# Tuning a minibinder against an Appr-1-p processing domain protein

The target is an Appr-1-p processing domain protein from Actinomycetes, possibly one domain of a longer chain. The site is a surface of strands and loops, with helices alongside, that mixes nonpolar and charged side chains.

Target sequence: MEIVLSTEDITTVPADAIVNAAHHALRGGGGVDGAIHRAGGPAILAELVQRYPDGLPTGEAGWTTAGDLPASYVIHVVGPNHTAGQRDPALLESCYRNALRIADELEAAHLTLPAVSAGIYGWPAQSAADIAVRTLRRTPTAVRTATFCLVEPRLFKAFTTATAAGE

Starting binder, 65 residues: QIMFSPEELRQLRRYYRKKYANASKEEIYARARDLKRNGGSLEDREEFMLLMMIMLDRGYEIPKF

This is the structural model for those sequences.
């Protein structure tokens, strides 16, 4: 699997599947979650209500079609809220493992991803980047390309360091 | 058709992957250019997306359309 870093807005980059950093209720929110729902249109929320009426626990993932986004699917992961005390790295690792498992089930070879939990959930940037890169490199998958769409320079820098450190 | 169901989308993606399994680089580029110029349906969008993903799989440069 190739890990690619981009400064582009995730809602504009073509992929087989877009990973969304979702709230546990799966009803949209702020940050990248809000941007994905806004760009993708109402079908994504309608499918989430039908498929996941009770949401999902932290560390878990689900999927929908992608509406008007430049992808076939959205993979919704529920990241740990570091500010609220969910600070176990295993929860963040689980998000990436479950995203890759769902991508394999969907036959999605090219993913775009945000820095899960590193926005309003307050996960420190370097730790979030190290966990993401390490988990993707260690997890067997048919995914060929994972593109991190990192608009914020602090996140881009953290992921640049993380990708350089292991390979 | 207003949108594809999840099952329809999976079948459509599998159909186009099979259709282009043995296609040349030239065939893939020509079809992608045609869809960019002339396509507009929901199916055309999915076919165009898959052609771009096939280009990535085969290490082709994605051209500016």
């Amino acid at each position: 699997m190739e890990i690619v870093l981009s400064t582009e807005d995730i809602t504009t980059v073509p992929a087989d599947a877009i990973v969304n950093a979702a709230h546990h209720a799966l009803r949209g929110g702020g940050g990248v979650d809000g941007a994905i729902h806004r760009a993708g249109g109402p079908a994504i929320l309608a499918e989430l209500v039908q498929r996941y009426p009770d949401g999902l626990p932290t560390g878990e993932a689900g999927w929908t079609t992608a509406g008007d986004l430049p992808a076939s699917y959205v993979i919704h992961v529920v990241g740990p809220n570091h500010t609220a005390g969910q600070r176990d790295p295993a929860l963040l690792e689980s998000c990436y493992r479950n995203a890759l498992r769902i991508a394999d089930e969907l036959e999605a070879a090219h993913l775009t991803l945000p820095a899960v939990s590193a926005g309003i959930y307050g996960w420190p940037a370097q730790s979030a980047a190290d966990i993401a890169v390490r988990t993707l490199r260690r997890t067997p998958t048919a995914v060929r390309t994972a593109t991190f769409c990192l608009v914020e320079p602090r996140l881009f820098k953290a992921f640049t360091t993380a990708t350089a450190a292991g390979e | 058709q207003i949108m594809f169901s999840p099952e329809e989308l999976r079948q459509l993606r599998r159909y186009y992957r099979k259709k282009y399994a043995n296609a040349s680089k030239e065939e893939i580029y020509a079809r992608a250019r045609d869809l960019k110029r002339n396509g507009g349906s929901l199916e055309d969008r999915e076919e165009f997306m898959l052609l771009m993903m096939i280009m990535l799989d085969r290490g082709y440069e994605i051209p500016k359309f």

The binder meets the site through helices 1 and 3 and its N-terminal loop. All structures and binding effects here are computed predictions, not measurements, and may be mistaken.

## 1. Leucine 9 to phenylalanine, arginine 13 to methionine

In binder helix 1, Leu9 rests against the target's Thr65, Ser72 and Tyr73. Arg13 forms a salt bridge with target Asp16, hydrogen-bonds to Ser72 and the Glu107 backbone, and touches Tyr73.

The pair is predicted to be severely damaging, and the binder cannot be placed reliably. Methionine cannot replace arginine's polar bonds, and phenylalanine may crowd its neighbours, but either could be responsible.

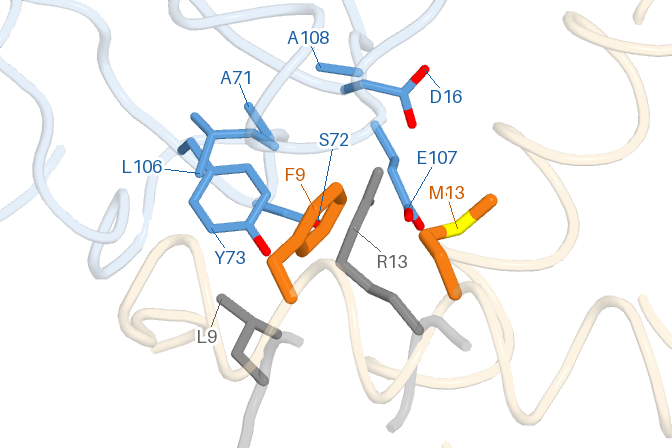
Leucine 9 to phenylalanine and arginine 13 to methionine, laid onto the earlier pose near target Asp16, Ser72 and Tyr73, with old side chains gray, new ones orange and target residues blue. Throughout, dashed lines are the polar contacts of just the one model drawn; the text goes by what most predictions agree on, which may be fewer bonds.

## 2. Methionine 49 to tryptophan

Met49, in binder helix 3, lies against the target's Pro14 and Pro70.

This design is inferior by the score, with no dependable binding geometry. A large, rigid indole probably cannot fit where flexible methionine does.

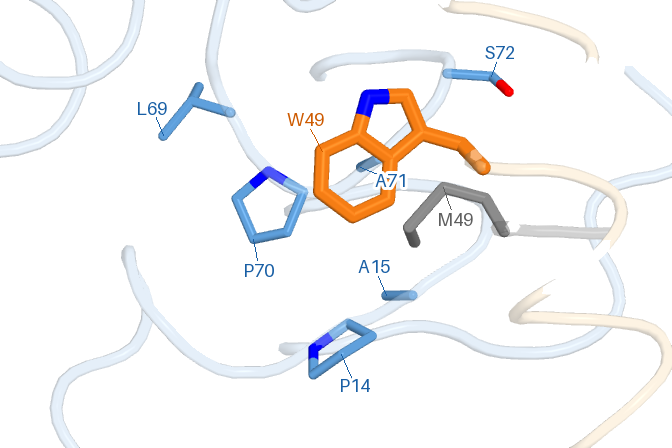
Methionine 49 to tryptophan near target Pro14, Pro70 and Ala71.

## 3. Methionine 3 to leucine, proline 6 to methionine

Met3, in the binder's N-terminal loop, touches target Ala43. Pro6, in helix 1, sits on target Trp63 and Thr65.

The result is superior by the score and becomes the running best. Leu3 lies along the target's Glu47, Gln50 and Arg51, while Met6 reaches Trp63, Glu105 and Leu106. The binder's Phe4 backbone now hydrogen-bonds to target Arg51, and its Arg10 to the target's Glu105 backbone. Binder Leu9 trades Thr65 and Ser72 for Trp63, and Met53 loses a backbone bond to target His110. Better nonpolar coverage may explain the gain, though the substitutions cannot be credited separately.

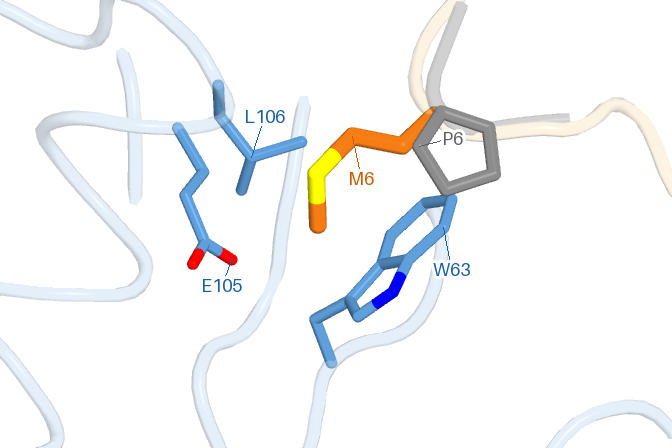
Proline 6 to methionine beside target Trp63, Glu105 and Leu106, with the old binder laid onto the new pose.

## 4. Phenylalanine 4 to proline, methionine 6 to isoleucine, arginine 10 to lysine, methionine 49 to serine

Phe4 and Met6 make the contacts just described. Arg10 bonds to the target's Glu105 backbone and touches Glu107, while Met49 now rests on target Pro70 and Ala71.

Together these are predicted to be damaging. Pro4 keeps the backbone bond, but Ile6 no longer reaches target Glu105. Lys10 exchanges its Glu105 bond for a salt bridge with Glu107 and contact with Leu106. Ser49 hydrogen-bonds to the target's Ala71 backbone, and the backbone of binder Gln1 to target Gln50. The new polar bonds may not repay the lost packing, but no single cause is isolated.

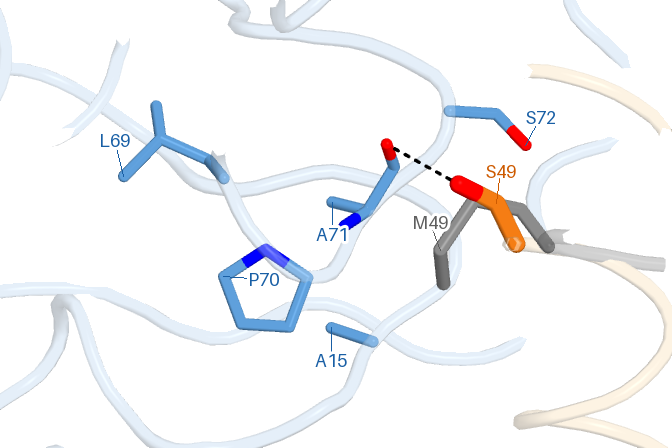
Methionine 49 to serine near target Pro70, Ala71 and Ser72.

## 5. Arginine 10 to alanine, arginine 14 to lysine

Both arginines project from binder helix 1. Arg10 meets the target's Glu105 and Glu107, and Arg14 forms a salt bridge with Glu107.

This design is inferior by the score. Neither replacement holds a lasting contact, and the binder shifts. Its Arg13 leaves target Asp16, Ser72 and Tyr73 for Leu106, while its Glu46 and Leu56 pick up target Tyr73 and Ala15, respectively. Long basic side chains seem to help position the helix on this acidic patch.

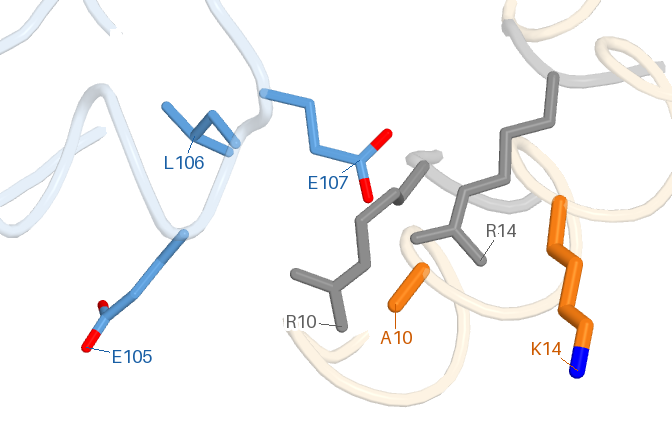
Arginine 10 to alanine and arginine 14 to lysine near target Glu105, Leu106 and Glu107.

## 6. Leucine 9 to isoleucine, leucine 42 to valine

Leu9 spans the target's Trp63 and Tyr73, and Leu42, in binder helix 3, covers target Thr65.

These conservative substitutions are predicted to be strongly damaging. Ile9 retains only Tyr73 and Val42 loses its hold, although binder Leu56 gains target Pro14. Both replacements branch close to the backbone, which probably limits their reach toward the target's strands and suits a helix less well.

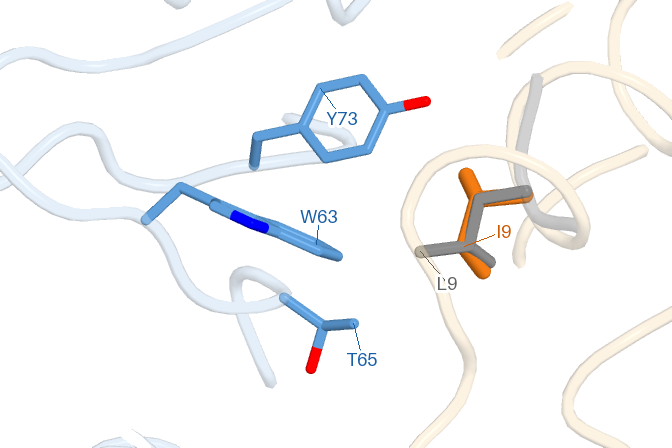
Leucine 9 to isoleucine beside target Trp63, Thr65 and Tyr73.

## 7. Serine 5 to valine, arginine 45 to tyrosine

Ser5, just before binder helix 1, grazes target Trp63. Arg45, in helix 3, only brushes target Gly67 and Asp68.

The design is far inferior by the score and has no credible docked arrangement. Such light contacts do not explain so large a drop. Serine may cap the helix, or arginine's charge may matter near Asp68.

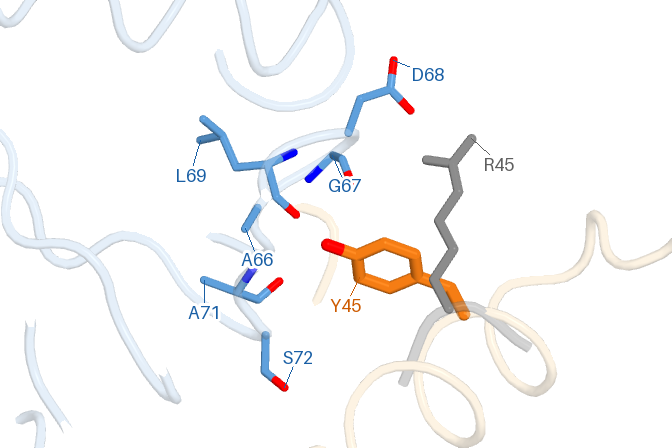
Arginine 45 to tyrosine, laid onto the earlier pose near target Gly67 and Asp68.

## 8. Methionine 6 to proline, methionine 49 to phenylalanine

Met6 covers the target's Trp63, Glu105 and Leu106, and Met49 meets its Pro70 and Ala71.

The prediction is that this pair is highly damaging, and the binder's placement becomes uncertain. Restoring proline presumably gives up methionine's reach, while an aromatic ring at 49 may crowd the target loop, as suspected in design 2.

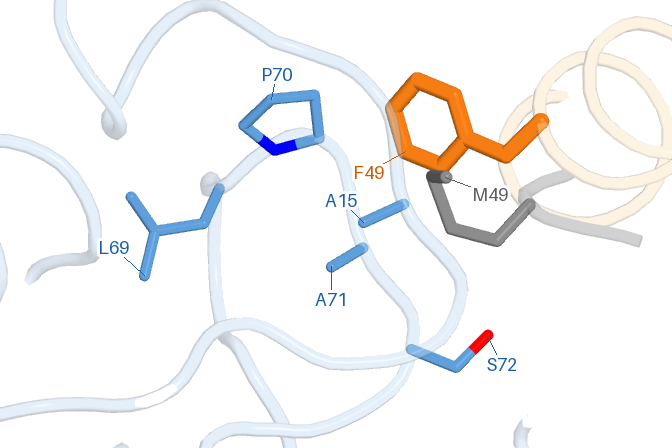
Methionine 49 to phenylalanine near target Pro70, Ala71 and Ser72.

## 9. Arginine 13 to tyrosine, methionine 53 to tryptophan

Arg13 engages the target's Asp16, Ser72 and Tyr73. Met53, in binder helix 3, lies over target Pro14, Ala15 and Asp16.

By the score this is greatly inferior, and no convincing complex emerges. As in design 1, the positive partner for Asp16 is gone, though tryptophan's bulk could also be at fault.

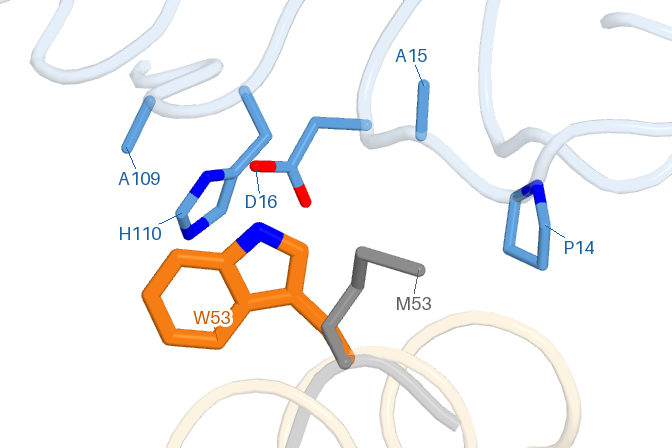
Methionine 53 to tryptophan, laid onto the earlier pose near target Pro14, Ala15, Asp16 and His110.

## 10. Phenylalanine 4 to tyrosine

Phe4, in the binder's N-terminal loop, holds target Arg51 through a backbone hydrogen bond.

The substitution is predicted to be advantageous and joins the running best. Tyr4 makes the same bond and adds no target contact, so the interface offers no explanation. The hydroxyl may simply suit an exposed position.

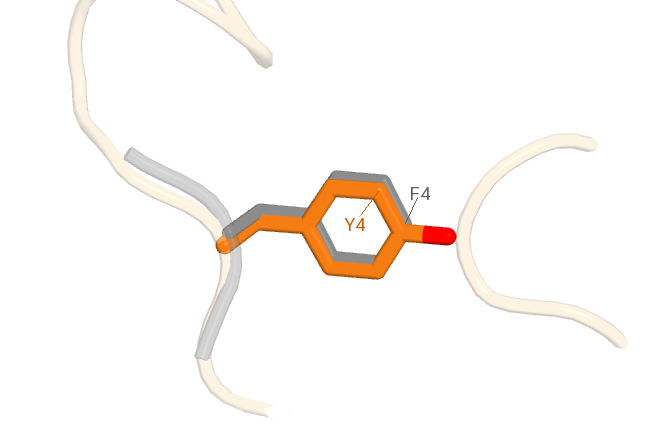
Phenylalanine 4 to tyrosine, with no target residue close enough to be drawn.

## 11. Glutamate 46 to glutamine, leucine 56 to glutamate

In binder helix 3, Glu46 touches and hydrogen-bonds to target Ser72, while Leu56 makes glancing contact with target Pro14.

This design is much inferior by the score, with no trustworthy pose. Glutamine can still form hydrogen bonds, so the likelier problem is a negative charge beside nonpolar Pro14, though the pair is tested only together.

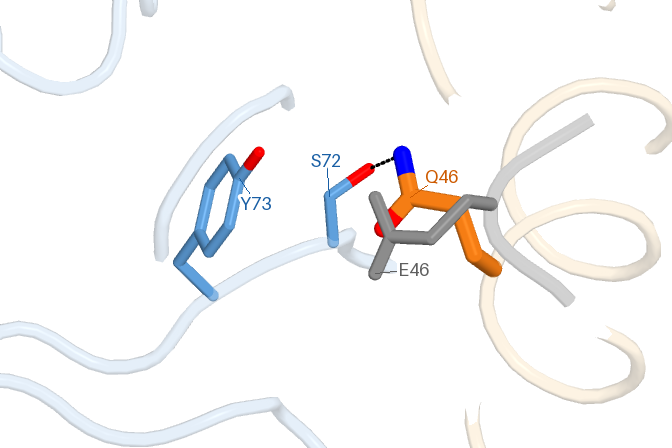
Glutamate 46 to glutamine beside target Ser72 and Tyr73.

## 12. Arginine 10 to lysine, glutamate 46 to glutamine, methionine 49 to alanine, methionine 53 to isoleucine

Arg10 meets the target's Glu105 and Glu107, and Glu46 its Ser72. Met49 rests on target Pro70 and Ala71, and Met53 on Pro14, Ala15, Asp16 and His110.

The combination is superior by the score, and all four substitutions enter the running best. Lys10 keeps its predecessor's contacts and adds target Leu106, while Gln46 bonds to the Ser72 backbone. Ala49 touches only Ala71, and Ile53 covers Pro14, Ala15 and His110. Binder Leu9 regains target Thr65, and binder Arg17 forms a salt bridge with target Asp16.

Compact nonpolar side chains may seat helix 3 better. Lys10 and Gln46 also appear in inferior designs, so their own effects remain unresolved, but Gln46 fitting here strengthens the suspicion of Glu56 in design 11.

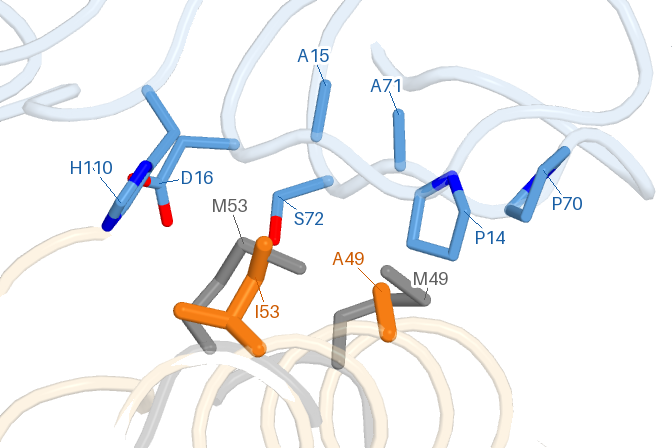
Methionine 53 to isoleucine and methionine 49 to alanine near target Pro14, Ala15, Ala71 and His110.

## 13. Glutamine 1 to methionine, lysine 10 to alanine, methionine 52 to lysine, aspartate 57 to tyrosine

Gln1, at the binder's tip, skims the target helix from Ala43 to Gln50, and Lys10 engages target Glu105 through Glu107. In helix 3, Met52 touches target Pro14 and Asp57 hydrogen-bonds to target His110.

This set is predicted to be very damaging. Met1 gains packing on the target's Ala46, Glu47 and Gln50, plus a backbone bond to Gln50, and binder Ile62 reaches target Pro14. However, Ala10 and Tyr57 lose their predecessors' hydrogen bonds, and Lys52 moves to target Pro70. These losses probably outweigh the added contact.

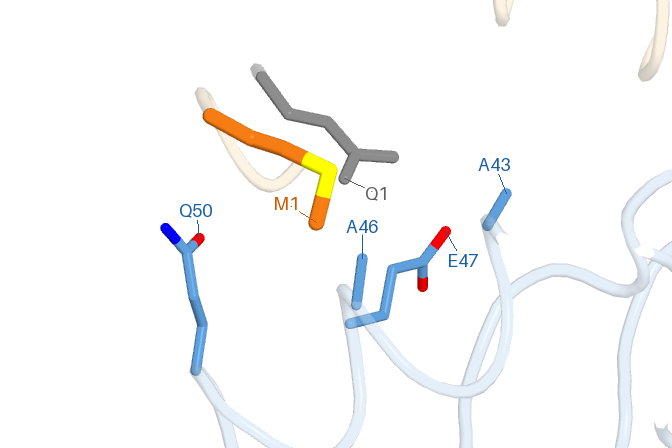
Glutamine 1 to methionine beside target Ala43, Ala46, Glu47 and Gln50.

## 14. Leucine 3 to glutamine, methionine 52 to tryptophan

Leu3 lies along the target's Glu47, Gln50 and Arg51, and Met52 sits on its Pro14.

The outcome is far inferior by the score. Gln3 makes only faint contact, binder Tyr4 loses its bond to target Arg51, and Trp52 reaches nothing beyond Pro14. Leucine probably anchors the loop on the carbon stems of those polar target residues, though tryptophan may share the blame.

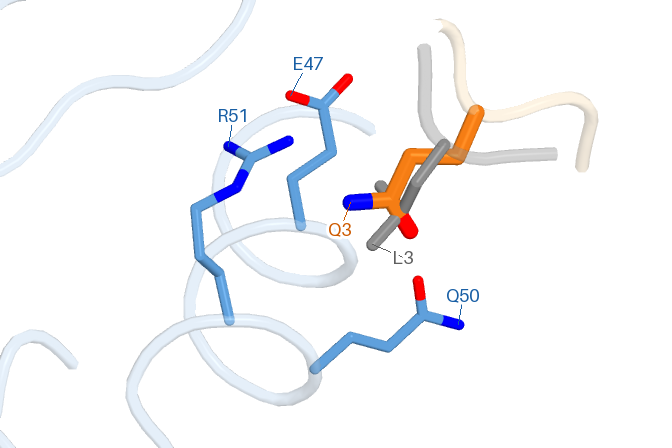
Leucine 3 to glutamine near target Glu47, Gln50 and Arg51.

## 15. Methionine 52 to leucine, leucine 56 to isoleucine

Both positions in binder helix 3 face target Pro14, which Met52 packs against and Leu56 only grazes.

The pair is predicted to be advantageous and is carried into the running best. Leu52 bridges the target's Pro14 and Pro70, Ile56 lightly touches Pro14 and His110, and binder Ile53 gains target Asp16. Leucine's forked end plausibly fits between the prolines, although Ile56 may contribute.

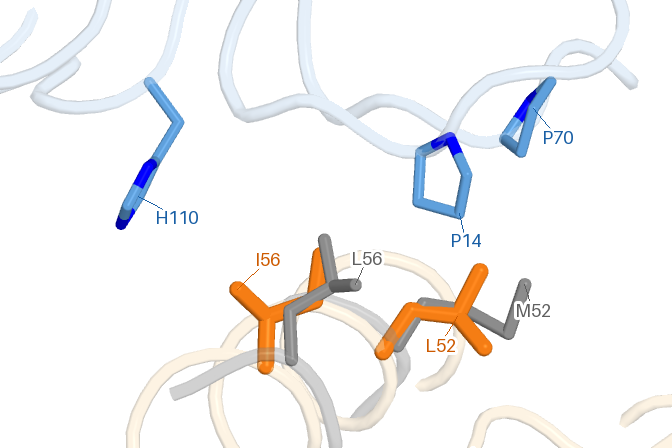
Methionine 52 to leucine and leucine 56 to isoleucine near target Pro14, Pro70 and His110.

## 16. Leucine 3 to isoleucine, leucine 52 to phenylalanine

Leu3 contacts the target's Glu47, Gln50 and Arg51, while Leu52 spans its Pro14 and Pro70.

This design is inferior by the score. Ile3 loses Arg51 and Phe52 loses Pro70. Both remain hydrophobic, which suggests that shape matters at one or both positions.

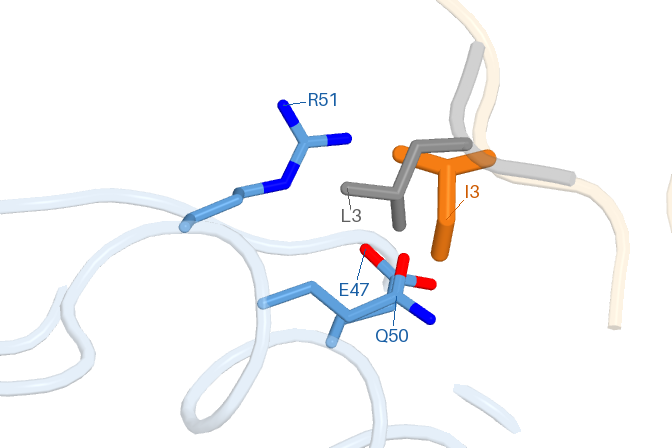
Leucine 3 to isoleucine beside target Glu47, Gln50 and Arg51.

## What this target wants

The overall best is design 15, which also carries the substitutions from designs 3, 10 and 12. It is far superior to the start by the score, and its interface is confidently predicted.

Final sequence: QILYSMEELKQLRRYYRKKYANASKEEIYARARDLKRNGGSLEDRQEFALLLIIMIDRGYEIPKF

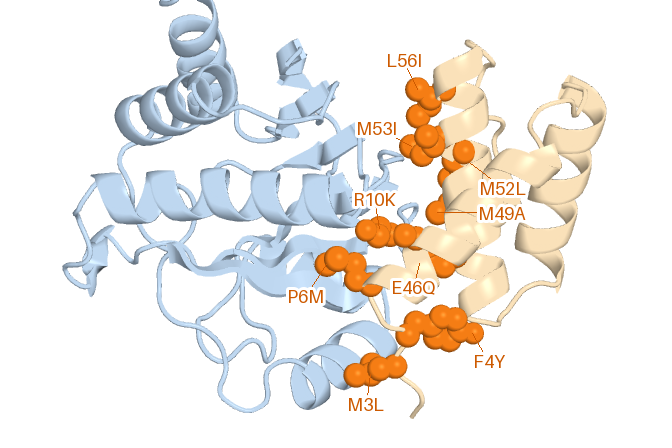
The final complex, with the target pale blue, the binder pale orange and side chains that differ from the start as orange spheres.

At the binder's N-terminal end, the predictions favor Leu3 against the target helix bearing Arg51, tyrosine at 4, and far-reaching nonpolar Met6 and Leu9 over target Trp63. They favor basic residues at binder positions 10, 13 and 14, with Lys10 and Arg14 near target Glu107 and Arg13 paired with target Asp16.

Along binder helix 3, the favored pattern is Leu42 on target Thr65, Arg45 paired with Asp68, and a hydrogen-bonding side chain at 46 for Ser72. Small Ala49 and aliphatic Leu52 and Ile53 cover the target's proline and alanine loops, and binder Asp57 bonds to target His110.

The predictions argue against aromatics at binder positions 49, 52 and 53, added charge at 52 or 56, loss of charge at 10 or 13, and replacing leucine at 3, 9 or 42. Most of these preferences come from combined substitutions, and only tyrosine at 4 and tryptophan at 49 are tested alone.